# A minibinder against a Pseudomonadota antibiotic biosynthesis monooxygenase

The binder covered a surface of strands and neighbouring helices on its target, an antibiotic biosynthesis monooxygenase from Pseudomonadota. This surface offered hydrophobic side chains, arginines and accessible backbone. The starting design was a three-helix minibinder of 83 residues.

Target sequence: MISRRTLIGWLALAPLLASAEENQQQAPKSDTAEQMYGLIGQLVAAPGKRDELASILINGIAGMPGCLSYIVSNDLQDDNALWVTEVWQSKAQHGASLSLDSVRQAIAKGRPLIAGFGQRVETLPLGGQGV

Starting binder sequence: MSEREREYREFMAAYRKAREEFSKLLIERVRENPDLDLDDREAVQKFAREAFNEFIKEHPEYDFLVAIYLWGDLEDIAEEAAQ

Modelled complex:
Amino acid sequence: MISRRTLIGWLALAPLLASAEENQQQAPKSDTAEQMYGLIGQLVAAPGKRDELASILINGIAGMPGCLSYIVSNDLQDDNALWVTEVWQSKAQHGASLSLDSVRQAIAKGRPLIAGFGQRVETLPLGGQGV
Amino acid sequence: MSEREREYREFMAAYRKAREEFSKLLIERVRENPDLDLDDREAVQKFAREAFNEFIKEHPEYDFLVAIYLWGDLEDIAEEAAQ
Repeated sequence: MISRRTLIGWLALAPLLASAEENQQQAPKSDTAEQMYGLIGQLVAAPGKRDELASILINGIAGMPGCLSYIVSNDLQDDNALWVTEVWQSKAQHGASLSLDSVRQAIAKGRPLIAGFGQRVETLPLGGQGV
Repeated sequence: MSEREREYREFMAAYRKAREEFSKLLIERVRENPDLDLDDREAVQKFAREAFNEFIKEHPEYDFLVAIYLWGDLEDIAEEAAQ
């Protein structure tokens, strides 16, 4: 059974269901928000592989439609950990990004360098400098 | 049926299989660890994350996209296993 979190992300993986966007109510709530979607996630690299993993993420996942910010940062307390901070125009566009050839290729190169997945936090970006 | 529709169905089948297998593994691990405080949400989530990382390492046949989506569902799977 797929959760509501996963199900919402899956709307972007079924682009032939274009009417799904029309089924959602158009309910503007704020004069500043476009229902942006944020993610903060930790990836733990295999020992000695953090720099290579960071490079793959930074250079391999460029120019994604709907991505407003994509920042890869070293963890200052765990020499193997990276943090990825993402801001998207919508959750659906984040989900759609995972089907892009460039993203899939970066994922394939990065998978053997990942020793683990850390915490993952979804956020509602309210705005800020740079977005 | 288009190529994209075929890829989506194959992805969904792989994801459902991986989610079912991991959920069963996690339930077994919770049962094997009676010292785990099921009322401590952070402890349960940490336990689930450790089990998830082991599962992904042991199952390289699952595409990394499947692993990413399962990672996104991990909180819900952990809460289900603790009930």

All structures and binding changes described here were computed, not observed in an experiment. Each mutant was made from and compared with the parent sequence, meaning the best binder up to that point.

## 1. E to F at position 7

Following E to F at position 7, the binder was predicted to bind more weakly. E7, in helix 1, had no lasting contact, whereas F7 lay against target R104. The binder moved, gaining contacts with target R111 and F117 while its Y8 left target W10. These changes did not clearly explain the decline, and the substitution was dropped.

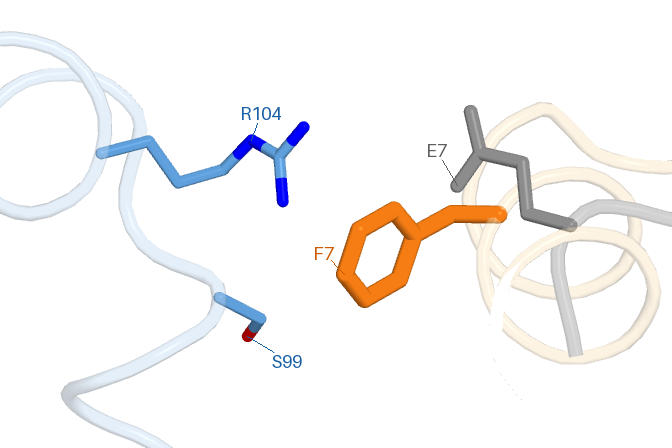
E to F at position 7, with the old side chain in gray, the new one in orange, and target S99 and R104 in blue. These views use one predicted model apiece and draw its polar contacts as dashes; the text goes by what most predictions agree on, which may be fewer bonds.

## 2. E to F at position 7 and I to F at position 68

The mutant with F at both 7 and 68 was evaluated, and the computed effect was negligible. F7 again met target R104. In helix 3, I68 had touched target I107, while F68 reached target L39, H94 and L98. Since F7 alone had been unfavorable, the larger side chain at 68 probably offset its cost. The parent sequence was retained.

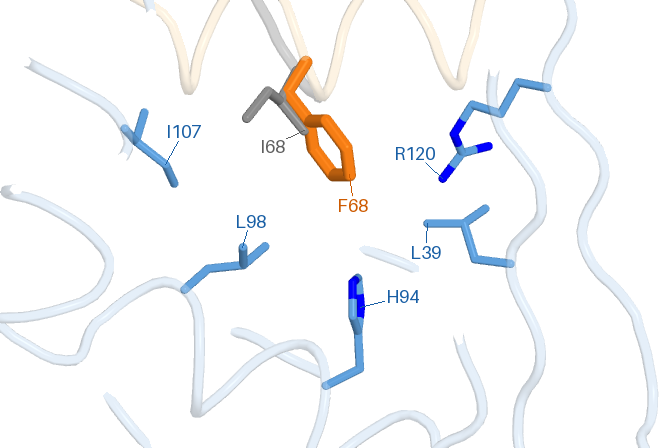
I to F at position 68, with target L39, H94, L98, I107 and R120.

## 3. V to I at position 66 and W to R at position 71

With I at 66 and R at 71, predicted binding went sharply downward. In helix 3, V66 had no stable contact, but W71 had rested against target G41, Q42, L43, F117, G118 and R120 and hydrogen-bonded to the G118 backbone. The mutant could not be placed reliably, and neither substitution could be blamed alone. Both were discarded.

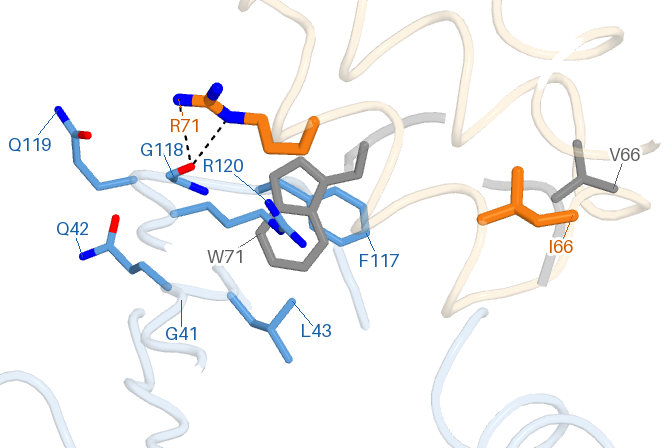
W to R at position 71 and V to I at position 66, with target G41 to L43 and F117 to R120.

## 4. E to K at position 28

The prediction for E to K at position 28 was essentially unaltered binding. Neither side chain at this helix 1 position engaged the target, which probably explained why reversing the charge mattered so little. The parent sequence stayed.

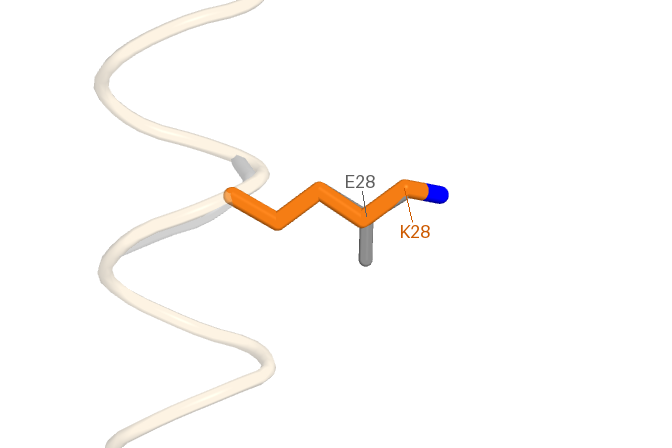
E to K at position 28, with the old binder overlaid on the new pose and no target residue near enough to draw.

## 5. R to K at position 49

In the model, R to K at position 49 appeared to compromise binding severely. R49, in helix 2, had lain along target G118 and Q119, and no dependable placement emerged for the mutant. Lysine preserved the charge, so arginine's reach or flat guanidinium group may have been what mattered. R49 was kept.

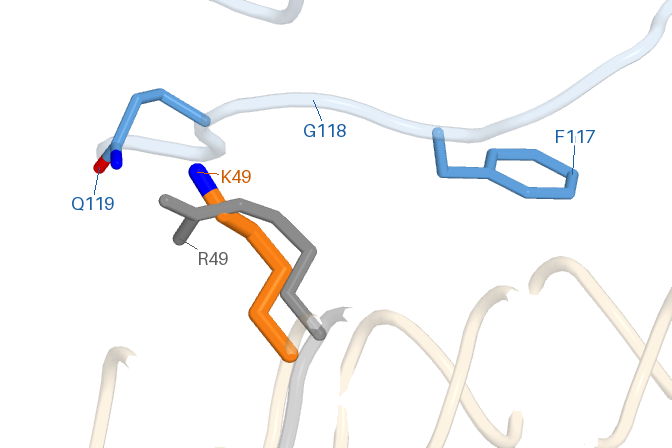
R to K at position 49, with target F117, G118 and Q119.

## 6. R to E at position 4 and W to R at position 71

With E at 4 and R at 71, the binder was expected to bind about as strongly as before. Position 4 had no persistent contact in either form. R71 kept tryptophan's contacts with target F117 and R120 and the hydrogen bond to the G118 backbone, but lost target G41, Q42 and L43. Arginine was thus tolerated here, and the contacts did not explain the contrast with mutant 3. Neither substitution was adopted.

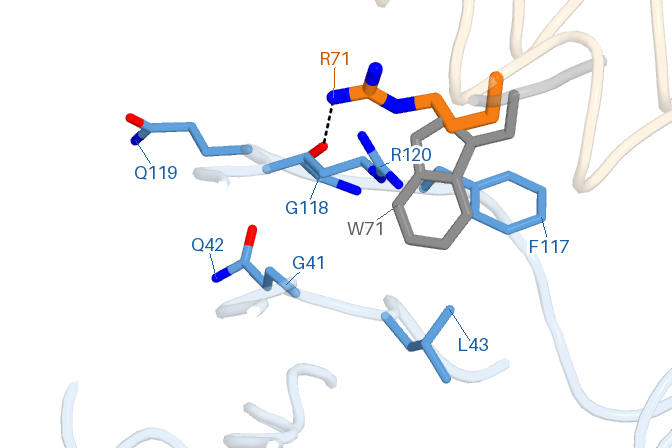
W to R at position 71, with target G41 to L43 and F117 to R120.

## 7. Y to A at position 8, F to M at position 64 and D to E at position 76

The computed verdict on combining A8, M64 and E76 was beneficial. A8 gave up tyrosine's contacts with target W10 and L13. In helix 3, the flexible M64 occupied the same patch as F64, formed by target I107, R111, I114 and F117. D76 had hydrogen-bonded to target S3, whereas the longer E76 formed a salt bridge with target R4. The binder also moved, and its A67 met target F117. No substitution could be credited alone, and all three entered the parent sequence.

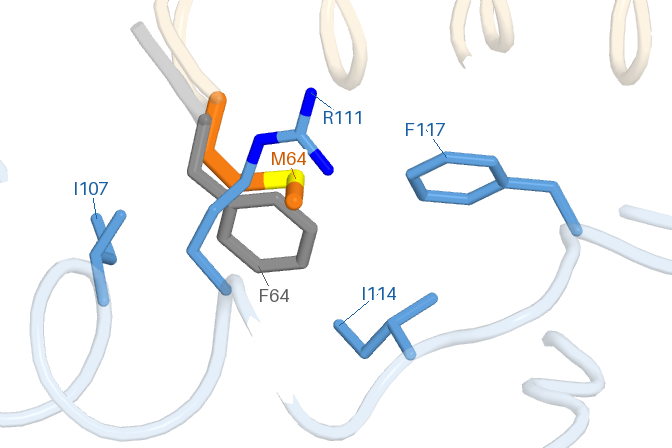
F to M at position 64, with target I107, R111, I114 and F117.

## 8. R to T at position 49 and D to L at position 73

For T at 49 with L at 73, the direction of predicted binding was downward. R49 had rested on target G118, but the short T49 only grazed target F117 and G118 in an altered pose. D73 had brushed target R4 and I8, and L73 held no contact. Lost reach at 49 was a plausible cause, though not an isolated one. The pair was dropped.

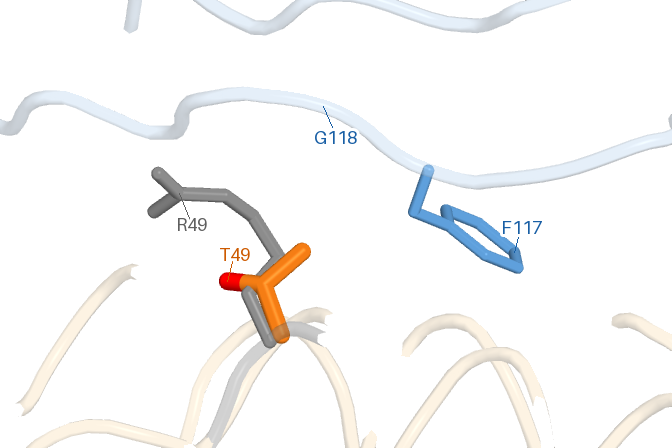
R to T at position 49, with target F117 and G118 and the old binder overlaid on the new pose.

## 9. A to Y at position 67

Modelling A to Y at position 67 gave improved binding. A67, in helix 3, had sat against target F117, while Y67 only skimmed target R111 and F117. However, the binder resettled, bringing its I56 onto target F117 and its Y69 onto target L13, so the benefit may have been indirect. Y67 was carried forward.

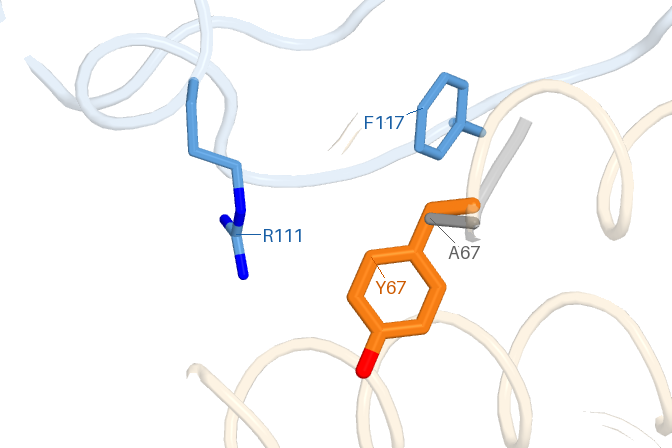
A to Y at position 67, with target R111 and F117.

## 10. P to E at position 60

By the calculation, P to E at position 60 appeared neutral. Both residues at this loop position made only glancing contact with target R111, and the added negative charge produced no salt bridge. The parent sequence was unchanged.

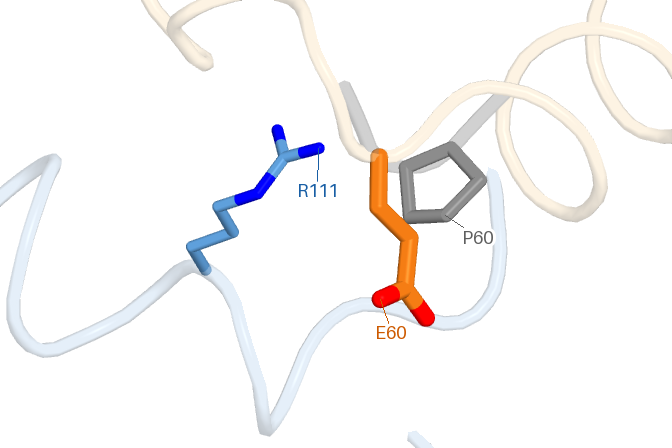
P to E at position 60, with target R111.

## 11. W to Y at position 71

Following W to Y at position 71, the binder was predicted to bind far more weakly. Y71 still touched target F117 and R120 and hydrogen-bonded to the backbone of Q119 as well as G118, but it lost target G41, Q42 and L43. The smaller ring's reduced coverage may have contributed, although R71 had lost the same contacts in mutant 6 without a net penalty. W71 was kept.

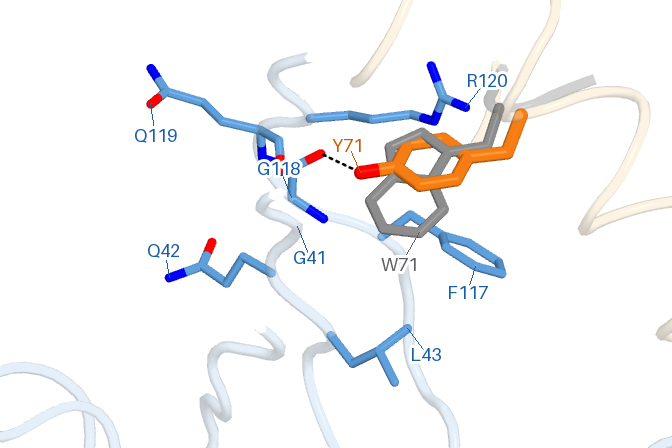
W to Y at position 71, with target G41 to L43 and F117 to R120.

## 12. R to Y at position 49

The mutant with R to Y at position 49 was assessed, and the predicted effect was detrimental. Y49 preserved the contacts with target G118 and Q119 and added a hydrogen bond to the target R120 backbone, while binder E76 gained target S3. The contacts did not account for the decline. R49 remained.

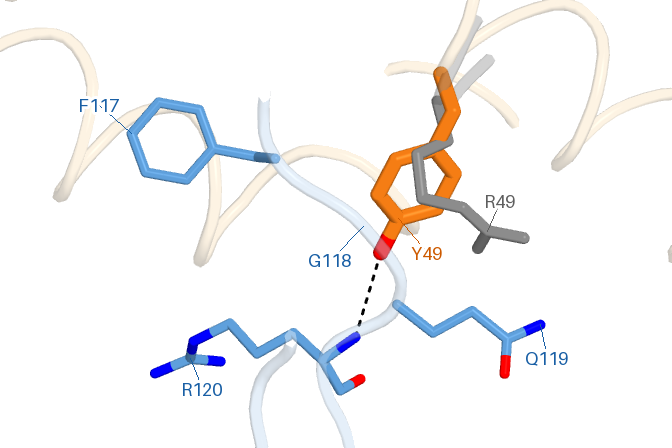
R to Y at position 49, with target F117 to R120.

## 13. D to E at position 63 and I to F at position 68

With E at 63 and F at 68, computed binding moved upward. D63, in the loop before helix 3, had no regular partner, and E63 just reached target R104. F68 kept isoleucine's contacts with target I107 and F117 and added L43 and I114, suggesting a fuller fit to this hydrophobic patch. As the binder repositioned, its L65 met target I107 and its Y67 settled on target F117. Both substitutions joined the parent sequence, their shares unresolved by this mutant.

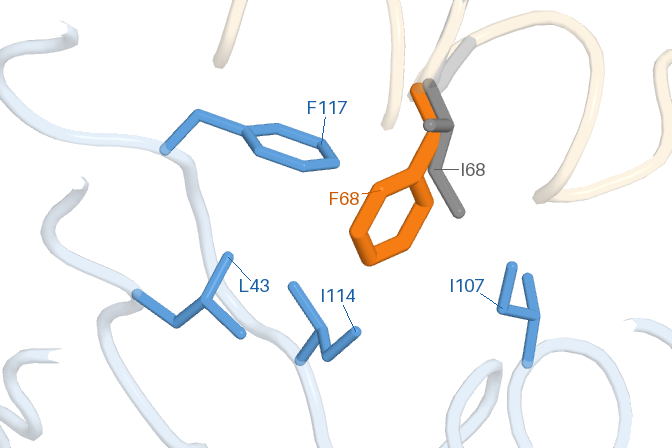
I to F at position 68, with target L43, I107, I114 and F117.

## 14. L to A at position 65

The prediction for L to A at position 65 was improved binding. Like leucine, A65 touched target R104 and I107, but the binder shifted and its F11 gained target L98, S99 and R104. Removing bulk from helix 3 may have let helix 1 approach this surface. A65 was carried forward.

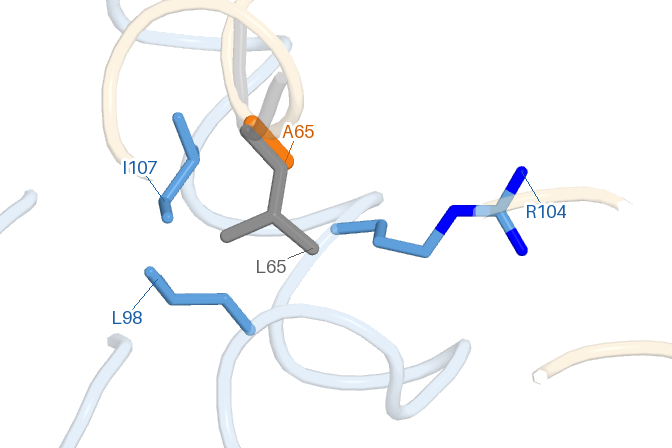
L to A at position 65, with target L98, R104 and I107 and the old binder overlaid on the new pose.

## 15. E to T at position 63

In the model, E to T at position 63 appeared to weaken binding greatly. In the parent sequence, E63 now formed a salt bridge with target R104, which the short, uncharged T63 no longer touched. The binder moved, and its F11 lost target L98, S99 and R104. A new salt bridge from binder E7 to target R104 and a contact from binder W71 to target G118 did not compensate. E63 probably helped anchor the pose, and it was kept.

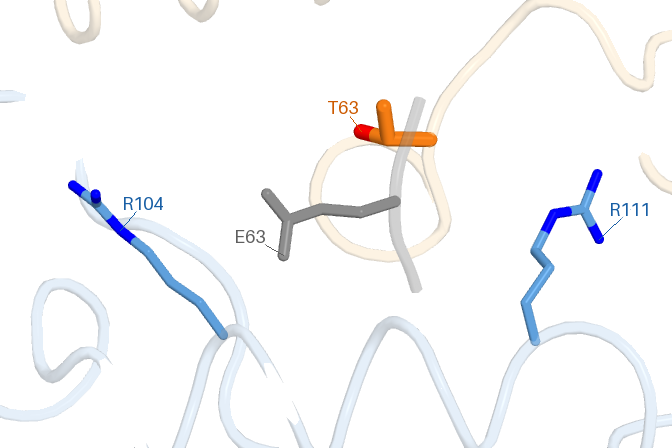
E to T at position 63, with target R104 and R111.

## 16. F to I at position 68

Following F to I at position 68, the binder was expected to bind more weakly. I68 retained target L98, I107 and F117 but lost L43 and I114, and in the altered pose binder Y67 left target F117. This reversion isolated position 68 and supported the inference that the aromatic ring filled the patch better. F68 stayed.

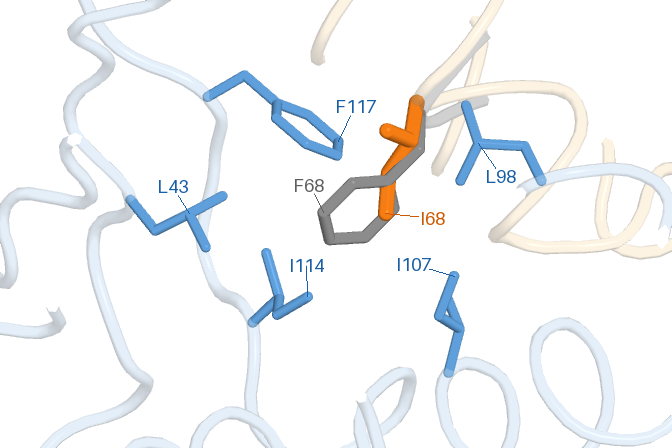
F to I at position 68, with target L43, L98, I107, I114 and F117.

## The final design and what the target wanted

The best design was mutant 14, predicted to bind far better than the start and with a confidently modelled interface. It carried the new residues A8, E63, M64, A65, Y67, F68 and E76.

Final binder sequence: MSEREREAREFMAAYRKAREEFSKLLIERVRENPDLDLDDREAVQKFAREAFNEFIKEHPEYEMAVYFYLWGDLEEIAEEAAQ

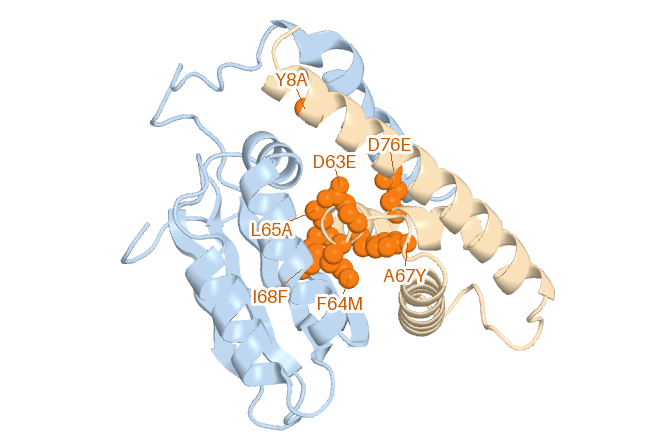
The whole final complex, with the target in pale blue, the binder in pale orange and side chains that differ from the start as orange spheres.

The predictions favored a hydrophobic face on binder helix 3, with M64 and an aromatic F68 over target I107, I114 and F117, Y67 beside target F117, and a small alanine at 65. Binder W71 spanned the target strands and bonded to the G118 backbone, while binder F11 and Y69 covered target L98.

Around this core, they favored glutamate at 63 to pair with target R104, and arginine at 49 along target G118 and Q119. Binder F52, N53 and I56 also engaged target F117, and the binder backbone at 56, 59 and 62 hydrogen-bonded to target R111, though these positions were not varied.

The predictions argued against replacing R49, even with lysine, and against tyrosine at 71, threonine at 63, leucine at 65, isoleucine at 68 and phenylalanine alone at 7. Arginine at 71 gave inconsistent results, and changing the charge at 28 or 60 offered no computed gain.